Recognition of a condensation domain-containing protein by a minibinder

The target was a condensation domain-containing protein from Pseudomonadota, possibly a single domain of it. Its site comprised two β-strands, with backbone available for pairing, and the largely nonpolar surfaces of neighboring helices and loops.

Target sequence: LLPLADLDQAAIDRLLARVPGGAANVQDIYALAPLQAGILYHHLSSAEGDPYVLQVQFEFAGEDALQTFTLALQQVIARHDILRSSMAWEGLEQPVQVVWRQAPLDIQVVETDPAKGPVLEQLQARFDPRRYRLDLSRAPLLQLACAADPG

Starting binder, 73 residues: DKSFLLLNIFRFNGDVDEAFDQIRDLPLEVFKLINDDDDYDIDLDDDDRIVIEISDPEKDYKMRVIITPLDED

Co-folded model of the target and the binder:
């Protein structure tokens, strides 16, 4: 699979080095649309938080349901290019979107203290997008964390 | 008794409506893989959060998806 216009070989090598498995795990490389490029530059110019992140909360009736959901989520990610995408910009004349063939989920298990308040609120505070920033050079462009509420 | 999953997802397009579609559709697609069925409700709670409740009475499976606005600014 050849990328868009003639990219500099050194820039291509750096891009591939950031993808686990290198070229074998690269499905496609696309130029960013103007809106996407604007979002990228806004993200790069911000010192804190990420205004383009949305937070979604899931509540499950137990750990088995959560595990079933996360296995299914991995299959959904395999079906959708946008869910397996990262961005690359360093050393490039134009930034690109890099679609990975496989982008495994990394789910962070968080220990919470029930004495400090509701578990979900602690999880939300730990990963508040107003202070937390995603690494846009790694796919998937999402962050997952879980916590159990023993009652 | 409960488990929580928190997802922060980056919006590629910046379009709010497209971002909401992307976030809304992801949990539903996952649920369809789990259950082979479309039994779900979409609702708004008292705090104007979007709540999607997905259940399968035959499997005693229940999932709530809550989309919370970060700020009103």
């Amino acid at each position: 699979l050849l990328p868009l216009a003639d990219l500099d070989q050194a820039a291509i090598d750096r891009l591939l080095a950031r993808v686990p498995g290198g070229a074998a795990n690269v499905q496609d490389i696309y130029a960013l649309a103007p809106l996407q490029a604007g979002i990228l530059y806004h993200h790069l110019s911000s010192a804190e938080g990420d205004p383009y992140v949305l937070q979604v909360q899931f509540e499950f009736a137990g750990e088995d349901a959560l595990q079933t959901f996360t296995l299914a989520l991995q299959q959904v990610i395999a079906r959708h290019d946008i869910l397996r995408s990262s961005m690359a910009w360093e050393g490039l004349e134009q930034p690109v979107q890099v679609v990975w063939r496989q982008a495994p989920l990394d789910i962070q298990v968080v220990e919470t203290d029930p004495a400090k308040g509701p578990v979900l609120e602690q999880l939300q505070a730990r990963f508040d997008p107003r202070r937390y920033r995603l690494d846009l050079s790694r796919a998937p462009l999402l962050q997952l964390a879980c916590a159990a509420d023993p009652g | 008794d409960k488990s929580f999953l928190l997802l922060n997802i980056f919006r590629f397009n910046g379009d709010v409506d497209e971002a909401f579609d992307q976030i809304r559709d992801l949990p539903l697609e996952v649920f369809k893989l789990i259950n082979d069925d479309d039994d779900y409700d979409i609702d708004l709670d008292d705090d104007d959060r979007i709540v999607i409740e997905i259940s399968d009475p035959e499997k005693d499976y229940k999932m709530r998806v809550i989309i919370t606005p970060l700020d009103e600014d």

The binder's first strand ran between target segments Tyr52–Gly62 and Leu141–Asp149, hydrogen-bonding to both. Its helix lay against target Thr68–His80, and its fourth strand paired with target Gln57 and Glu59. All structures and binding effects described here, however plausible, were computed rather than measured. Throughout, mutated residues belong to the binder and their contact partners to the target. The starting binder served as the first working design.

1. K2I replaced a lysine salt-bridged to target Glu59, and F10H a ring lodged among Ile39, Tyr52, Leu136 and Leu141. With both in place, the binder was predicted to match the working design, and neither was kept. Ile2 still touched Glu59, while His10 left Ile39 but hydrogen-bonded to Asp50, so gains and losses may have balanced.

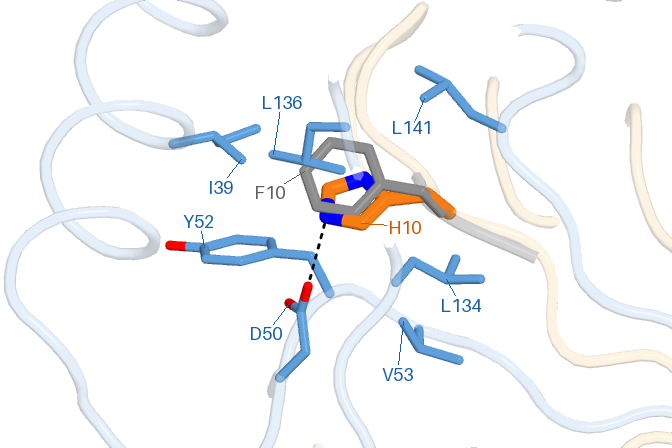
F10H is shown near target Ile39, Asp50, Tyr52 and Leu141, with the old side chain gray, the new one orange and the target blue. Dashes in these pictures mark polar contacts in a single prediction; the text follows the consensus of the predictions, so the two can differ.

2. I9H, L26M, E29R and Y61F altered residues touching, respectively, target Leu54 and Leu142; Leu73 and Val76; Val76, Arg79 and His80; and Ala65. The mutant was expected to bind about as well as the working design and was set aside. Each new side chain retained a partner, but the Arg79 salt bridge and some nonpolar packing disappeared, suggesting tolerance at these positions.

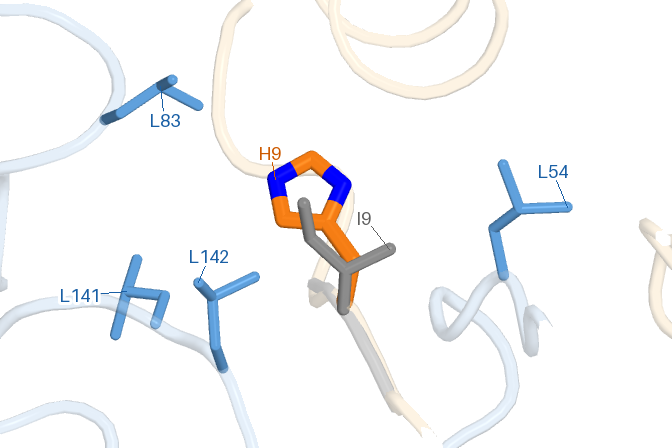
I9H is shown beside target Leu54 and Leu142.

3. N13Q and Q22L changed residues with little target contact, while E29Q and L33V changed the helix residues flanking target Arg79. Together they were predicted to preserve affinity and were not retained. Gln13 reached Ile82 and Leu22 reached Leu83, perhaps offsetting the loss of contact with Arg79.

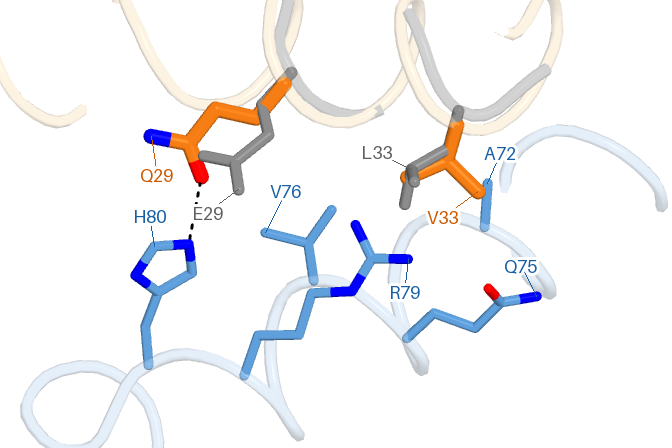
E29Q and L33V are shown with target Ala72, Val76, Arg79 and His80.

4. F4Y added a hydroxyl to a ring lying against target Glu59, Val119 and Leu120, and R11W replaced an arginine hydrogen-bonded to the backbone of Pro51 and Tyr52. The pair improved modelled binding, and this mutant became the working design. Tyr4 also reached Asp149, while Trp11 traded side-chain hydrogen bonds for packing against Ile82 and Leu83. Either a polar ring tip beside the aspartate or greater nonpolar burial could have helped.

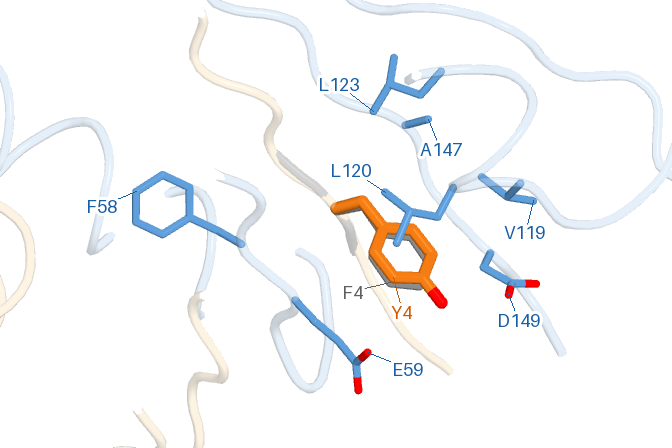
F4Y is shown among target Glu59, Val119, Leu120 and Asp149.

5. D1G, L5V, W11Q and V65A all reduced side-chain size. Asp1 had paired with target Gly62, Leu5 had touched Phe58, Phe69, Thr70 and Leu144, Trp11 had covered Ile82 and Leu83, and Val65 had met Phe58. With these mutations, the binder was predicted to outperform the working design, which it replaced. Gln11 turned toward Tyr52 and Leu54, and binder Lys2 lost its salt bridge. Val5 and Ala65 still met target Phe58, now joined by binder Phe31; the smaller residues may have let the helix settle closer.

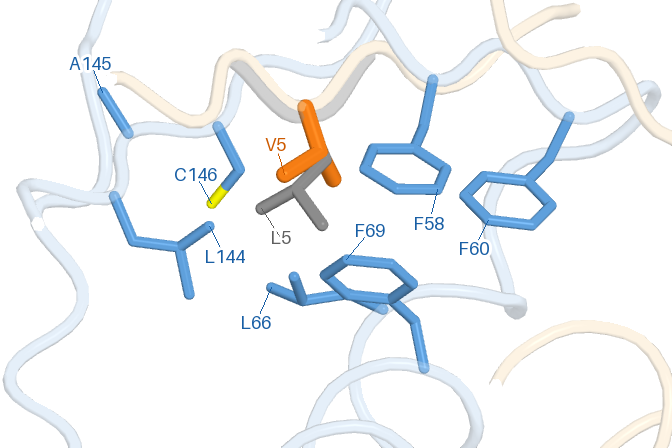
L5V is shown with target Phe58, Phe69 and Leu144.

6. V30Y enlarged a valine facing target Phe69, Leu73 and Val76, and L33N put an amide where leucine had met Ala72, Gln75 and Arg79. The mutant was expected to bind far less tightly than the working design. Tyr30 lay instead against Phe60, Thr68 and Phe69, and Asn33 scarcely reached the target. Excess bulk and lost nonpolar surface probably disturbed the fit between helices.

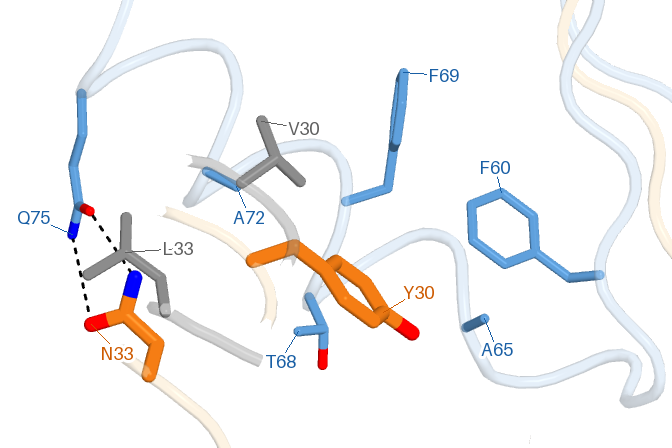
V30Y and L33N are shown near target Phe69 and Ala72, with the old binder superimposed on the new pose.

7. K2I returned, now at a lysine making only a backbone hydrogen bond to target Asp149, alongside D73N at a terminus with no steady partner. The pair was predicted to enhance affinity and entered the working design. Ile2 packed against Glu59, while Asn73 remained free. Unlike in the first mutant, isoleucine cost no salt bridge, which may explain the difference, although removing the charge at position 73 could also have contributed.

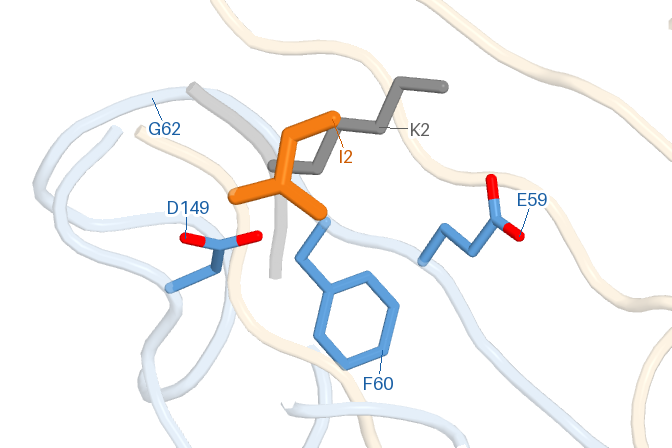
K2I is shown beside target Glu59 and Asp149.

8. L6M replaced a leucine touching target Gln55, Gln57, Leu123 and Gln124, and I9M an isoleucine touching Leu142. Their introduction impaired computed binding. Both methionines kept the same partners, so their contacts offered no explanation. The cost of ordering flexible side chains, or packing lost elsewhere, may have been responsible.

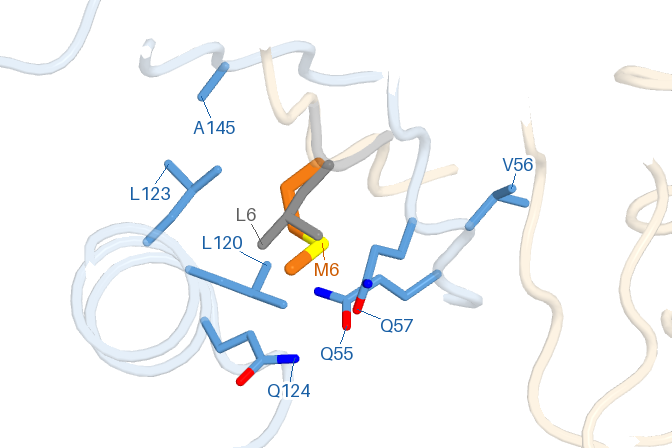
L6M is shown among target Gln55, Gln57, Leu123 and Gln124.

9. Y4L removed the ring beside target Glu59, Leu120 and Asp149, and F10H again altered the ring between Ile39 and Leu141. The resulting binder was predicted to fall far short of the working design. Its first strand slipped by one residue, Leu4 taking over the backbone pairing with Phe58, and His10 touched only Leu35 and Tyr52. Since F10H had been tolerated earlier, suspicion fell on Y4L, although it was not tested alone.

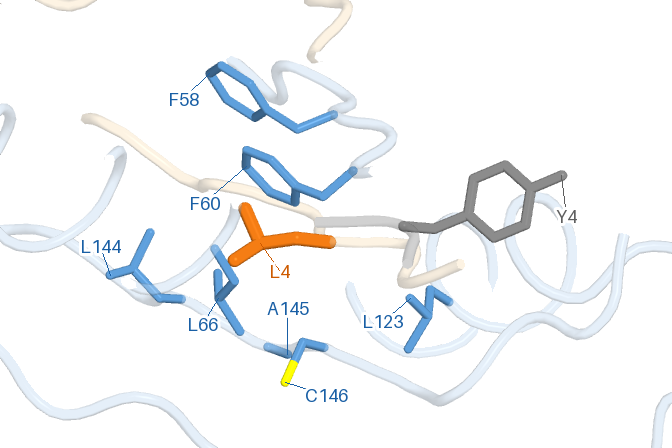
Y4L is shown with target Phe58, Phe60 and Cys146.

10. L6M, at the leucine facing target Leu123, was combined with N8I, at an asparagine hydrogen-bonded to Gln55 and the backbone of Phe127. This mutant was expected to bind much more weakly than the working design. The strand slipped the opposite way, pairing Met6 with Phe58 and Ile8 with Val56. Isoleucine cannot make an amide's hydrogen bonds and probably preferred the nonpolar surroundings of Phe58 and Leu144.

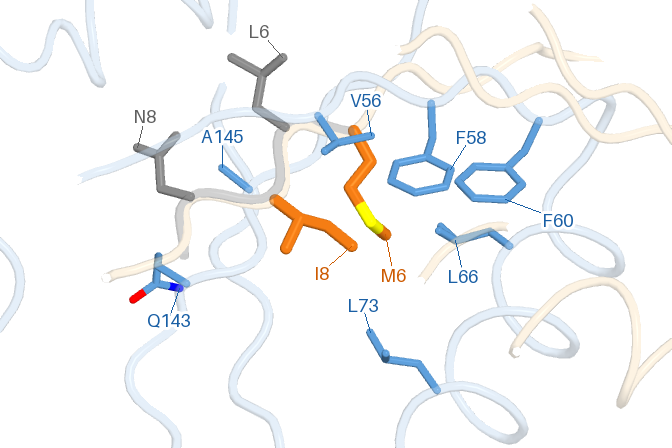
L6M and N8I are shown with target Val56, Phe58 and Phe60.

11. L7N replaced a leucine nestled among target Phe58, Leu142 and Leu144, and I9M revisited the isoleucine on Leu142. The pair was predicted to reduce affinity sharply. Asn7 took over the hydrogen bonds to Phe127 and Gln143 from binder Asn8, and Met9 entered the pocket vacated by binder Phe10. The new amide apparently drew the strand out of register, that is, onto different backbone partners.

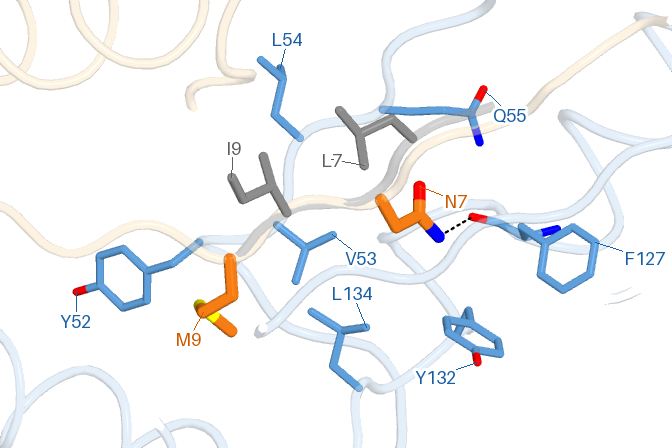
L7N and I9M are shown near target Tyr52, Val53 and Phe127.

12. I2Y and I66L changed two isoleucines touching target Glu59, the latter also lying against Gln57. They greatly impaired modelled binding. Tyr2 turned to Phe60 and Ala61, and Leu66 retained only its backbone bond. Lost packing and the loss of strand-favoring β-branched side chains may both have mattered, though the contacts hardly explained so large an effect.

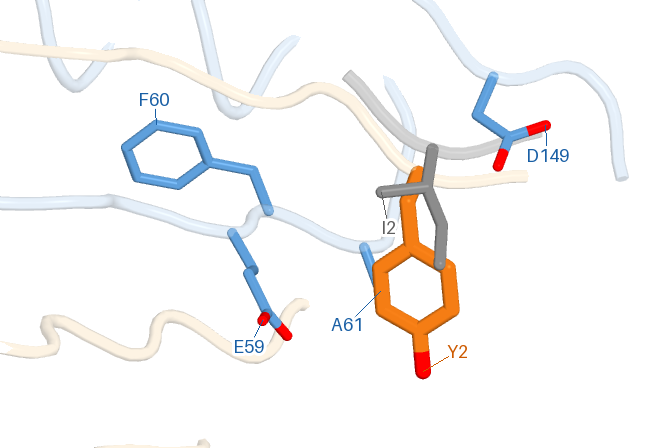
I2Y is shown beside target Glu59, Phe60 and Ala61.

13. V30I lengthened the valine among target Phe69, Ala72, Leu73 and Val76, and K62R changed a residue paired with the backbone of Ala61. With both in place, the binder was predicted to underperform the working design. Arg62 kept that pairing, whereas Ile30 lost Ala72 and Val76, suggesting little room for even one extra carbon.

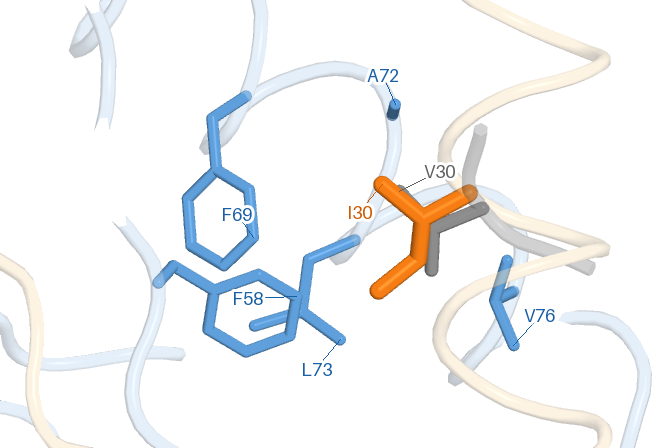
V30I is shown among target Phe69, Ala72, Leu73 and Val76.

14. N8Y replaced the amide bonded to target Gln55 and Phe127, and I23W a helix residue resting on Leu54. The mutant was expected to bind far less tightly than the working design. Tyr8 moved into the nonpolar pocket of Phe58, Leu142 and Leu144, and Trp23 met Val56. As with N8I, losing the amide seemed to release the strand from its register.

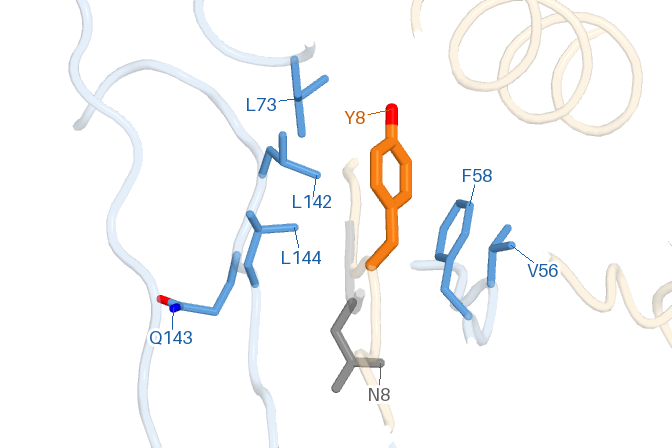
N8Y is shown near target Val56, Phe58 and Leu144, with the old binder superimposed on the new pose.

15. A19Y enlarged an alanine that only grazed target Leu54, and E29F replaced the glutamate bonded to Arg79 and His80. Predicted affinity dropped steeply. Tyr19 reached Ile82, and Phe29 kept only Val76. Earlier mutants had tolerated losing the salt bridge while keeping the His80 hydrogen bond, so loss of that bond or the added aromatic bulk was the likelier cause.

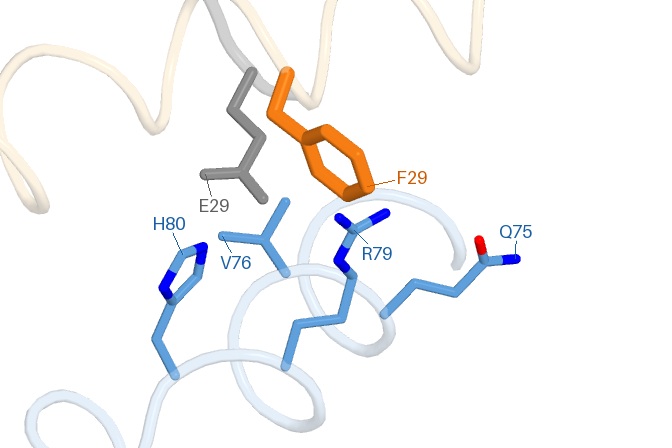
E29F is shown with target Val76, Arg79 and His80.

16. L26G removed a side chain in slight contact with target Leu73, Val76 and Leu83, and L33T shortened one lying on Ala72 and Gln75. Together they severely impaired computed binding. Neither new residue held a steady contact, and neighboring helix residues lost packing. Glycine and threonine both favor helices less than leucine does, which may have loosened this segment.

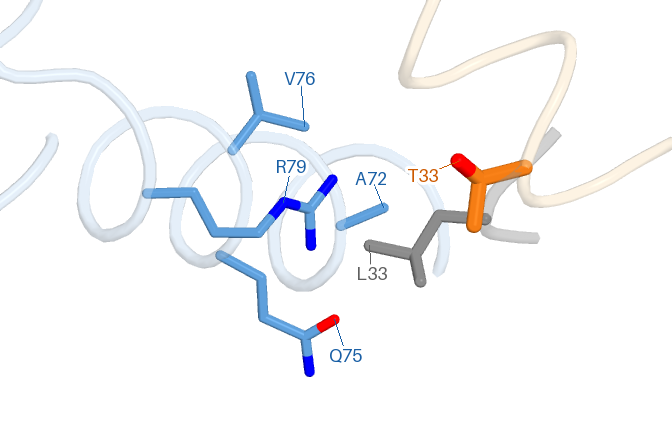
L33T is shown near target Ala72 and Gln75.

17. K62V and I66N altered fourth-strand residues paired with target Ala61 and Gln57, respectively. The binder carrying them was predicted to underperform the working design by a wide margin. Val62 paired with Glu59 instead, and Asn66 lost its backbone bond and nearly all contact. Asparagine's weaker preference for strands plausibly helped displace this edge of the sheet.

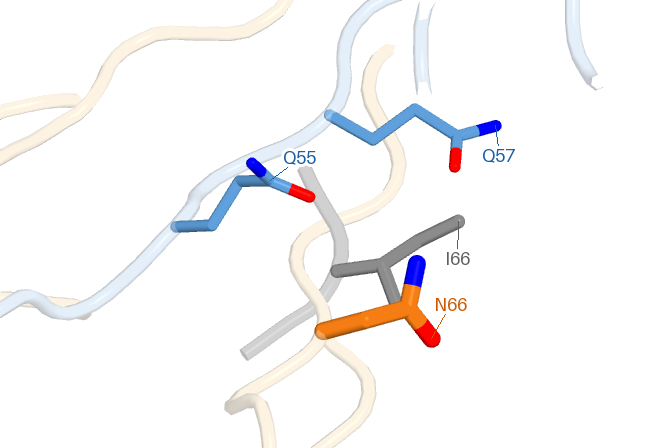
I66N is shown beside target Gln55 and Gln57, with the old binder superimposed on the new pose.

18. L7N and I9L changed two residues touching target Leu142, F12W a ring against Ile82, Met87 and Leu141, and L33V the leucine on Ala72 and Gln75. The mutant was expected to bind much less tightly than the working design. Asn7 again occupied the polar site at Phe127 and Gln143, Leu9 moved to Ile39 and Tyr52, Trp12 met Leu35, and Val33 kept Ala72. The recurring slip implicated L7N, the mutation shared with mutant 11.

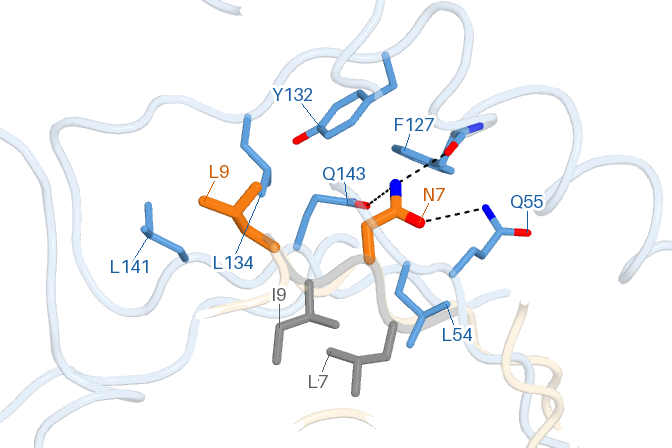
L7N and I9L are shown with target Gln55, Phe127, Leu141 and Gln143.

19. V5I extended the valine among target Phe58, Phe60, Leu144 and Cys146, and N8I again removed the amide bonded to Gln55 and Phe127. The pair was predicted to reduce affinity greatly. Ile5 crossed to the face bearing Val119 and Leu120, and Ile8 settled against Phe58 and Leu144. Leucine at position 5 had earlier held the register, so N8I was the more probable cause.

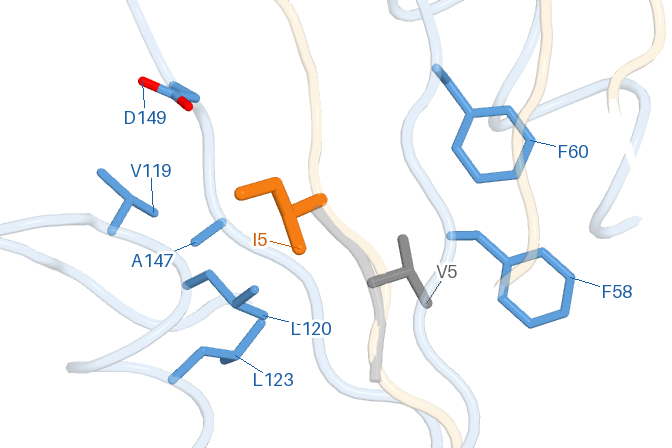
V5I is shown with target Phe58, Val119, Leu120 and Asp149.

The best design overall was mutant 7, predicted to bind far better than the starting binder. It carried D1G, K2I, F4Y, L5V, R11Q (by way of tryptophan), V65A and D73N.

Final sequence: GISYVLLNIFQFNGDVDEAFDQIRDLPLEVFKLINDDDDYDIDLDDDDRIVIEISDPEKDYKMRAIITPLDEN

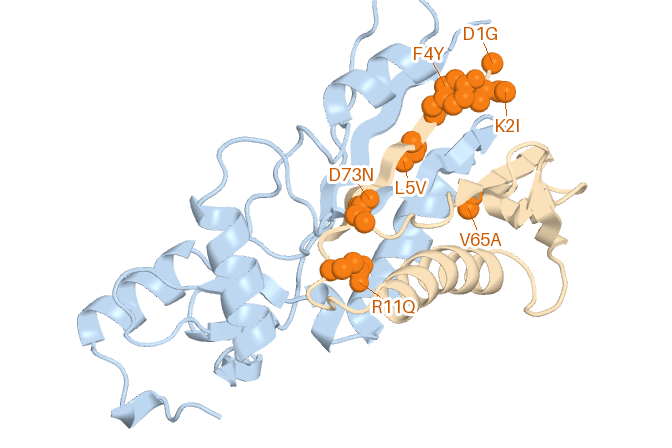
The final complex is shown with the target pale blue, the binder pale orange and side chains that differ from the start as orange spheres.

The predictions favored, above all, a binder strand held in one register between the target's two strands. On one face, binder Val5, Leu7 and Ile9 supplied aliphatic side chains to the surface formed by target Phe58, Leu142 and Leu144. On the other, the preferred binder residues were aromatic at 4 and 10, leucine at 6, and asparagine at 8, bonded to target Gln55 and Phe127. Every mutant that removed this asparagine, or added one at 7, changed register and fared far worse.

In the binder's helix, the predictions favored a compact valine at 30, nonpolar residues at 26 and 33, and a side chain at 29 able to hydrogen-bond to target His80. Isoleucine suited binder positions 2 and 66, beside target Glu59. Because mutations always came in groups, these individual preferences remained inferences. With that reservation, the models argued against added bulk at 30, large aromatics or poor helix formers introduced along the helix, paired methionines at 6 and 9, and any change that let the first strand fit one residue further along.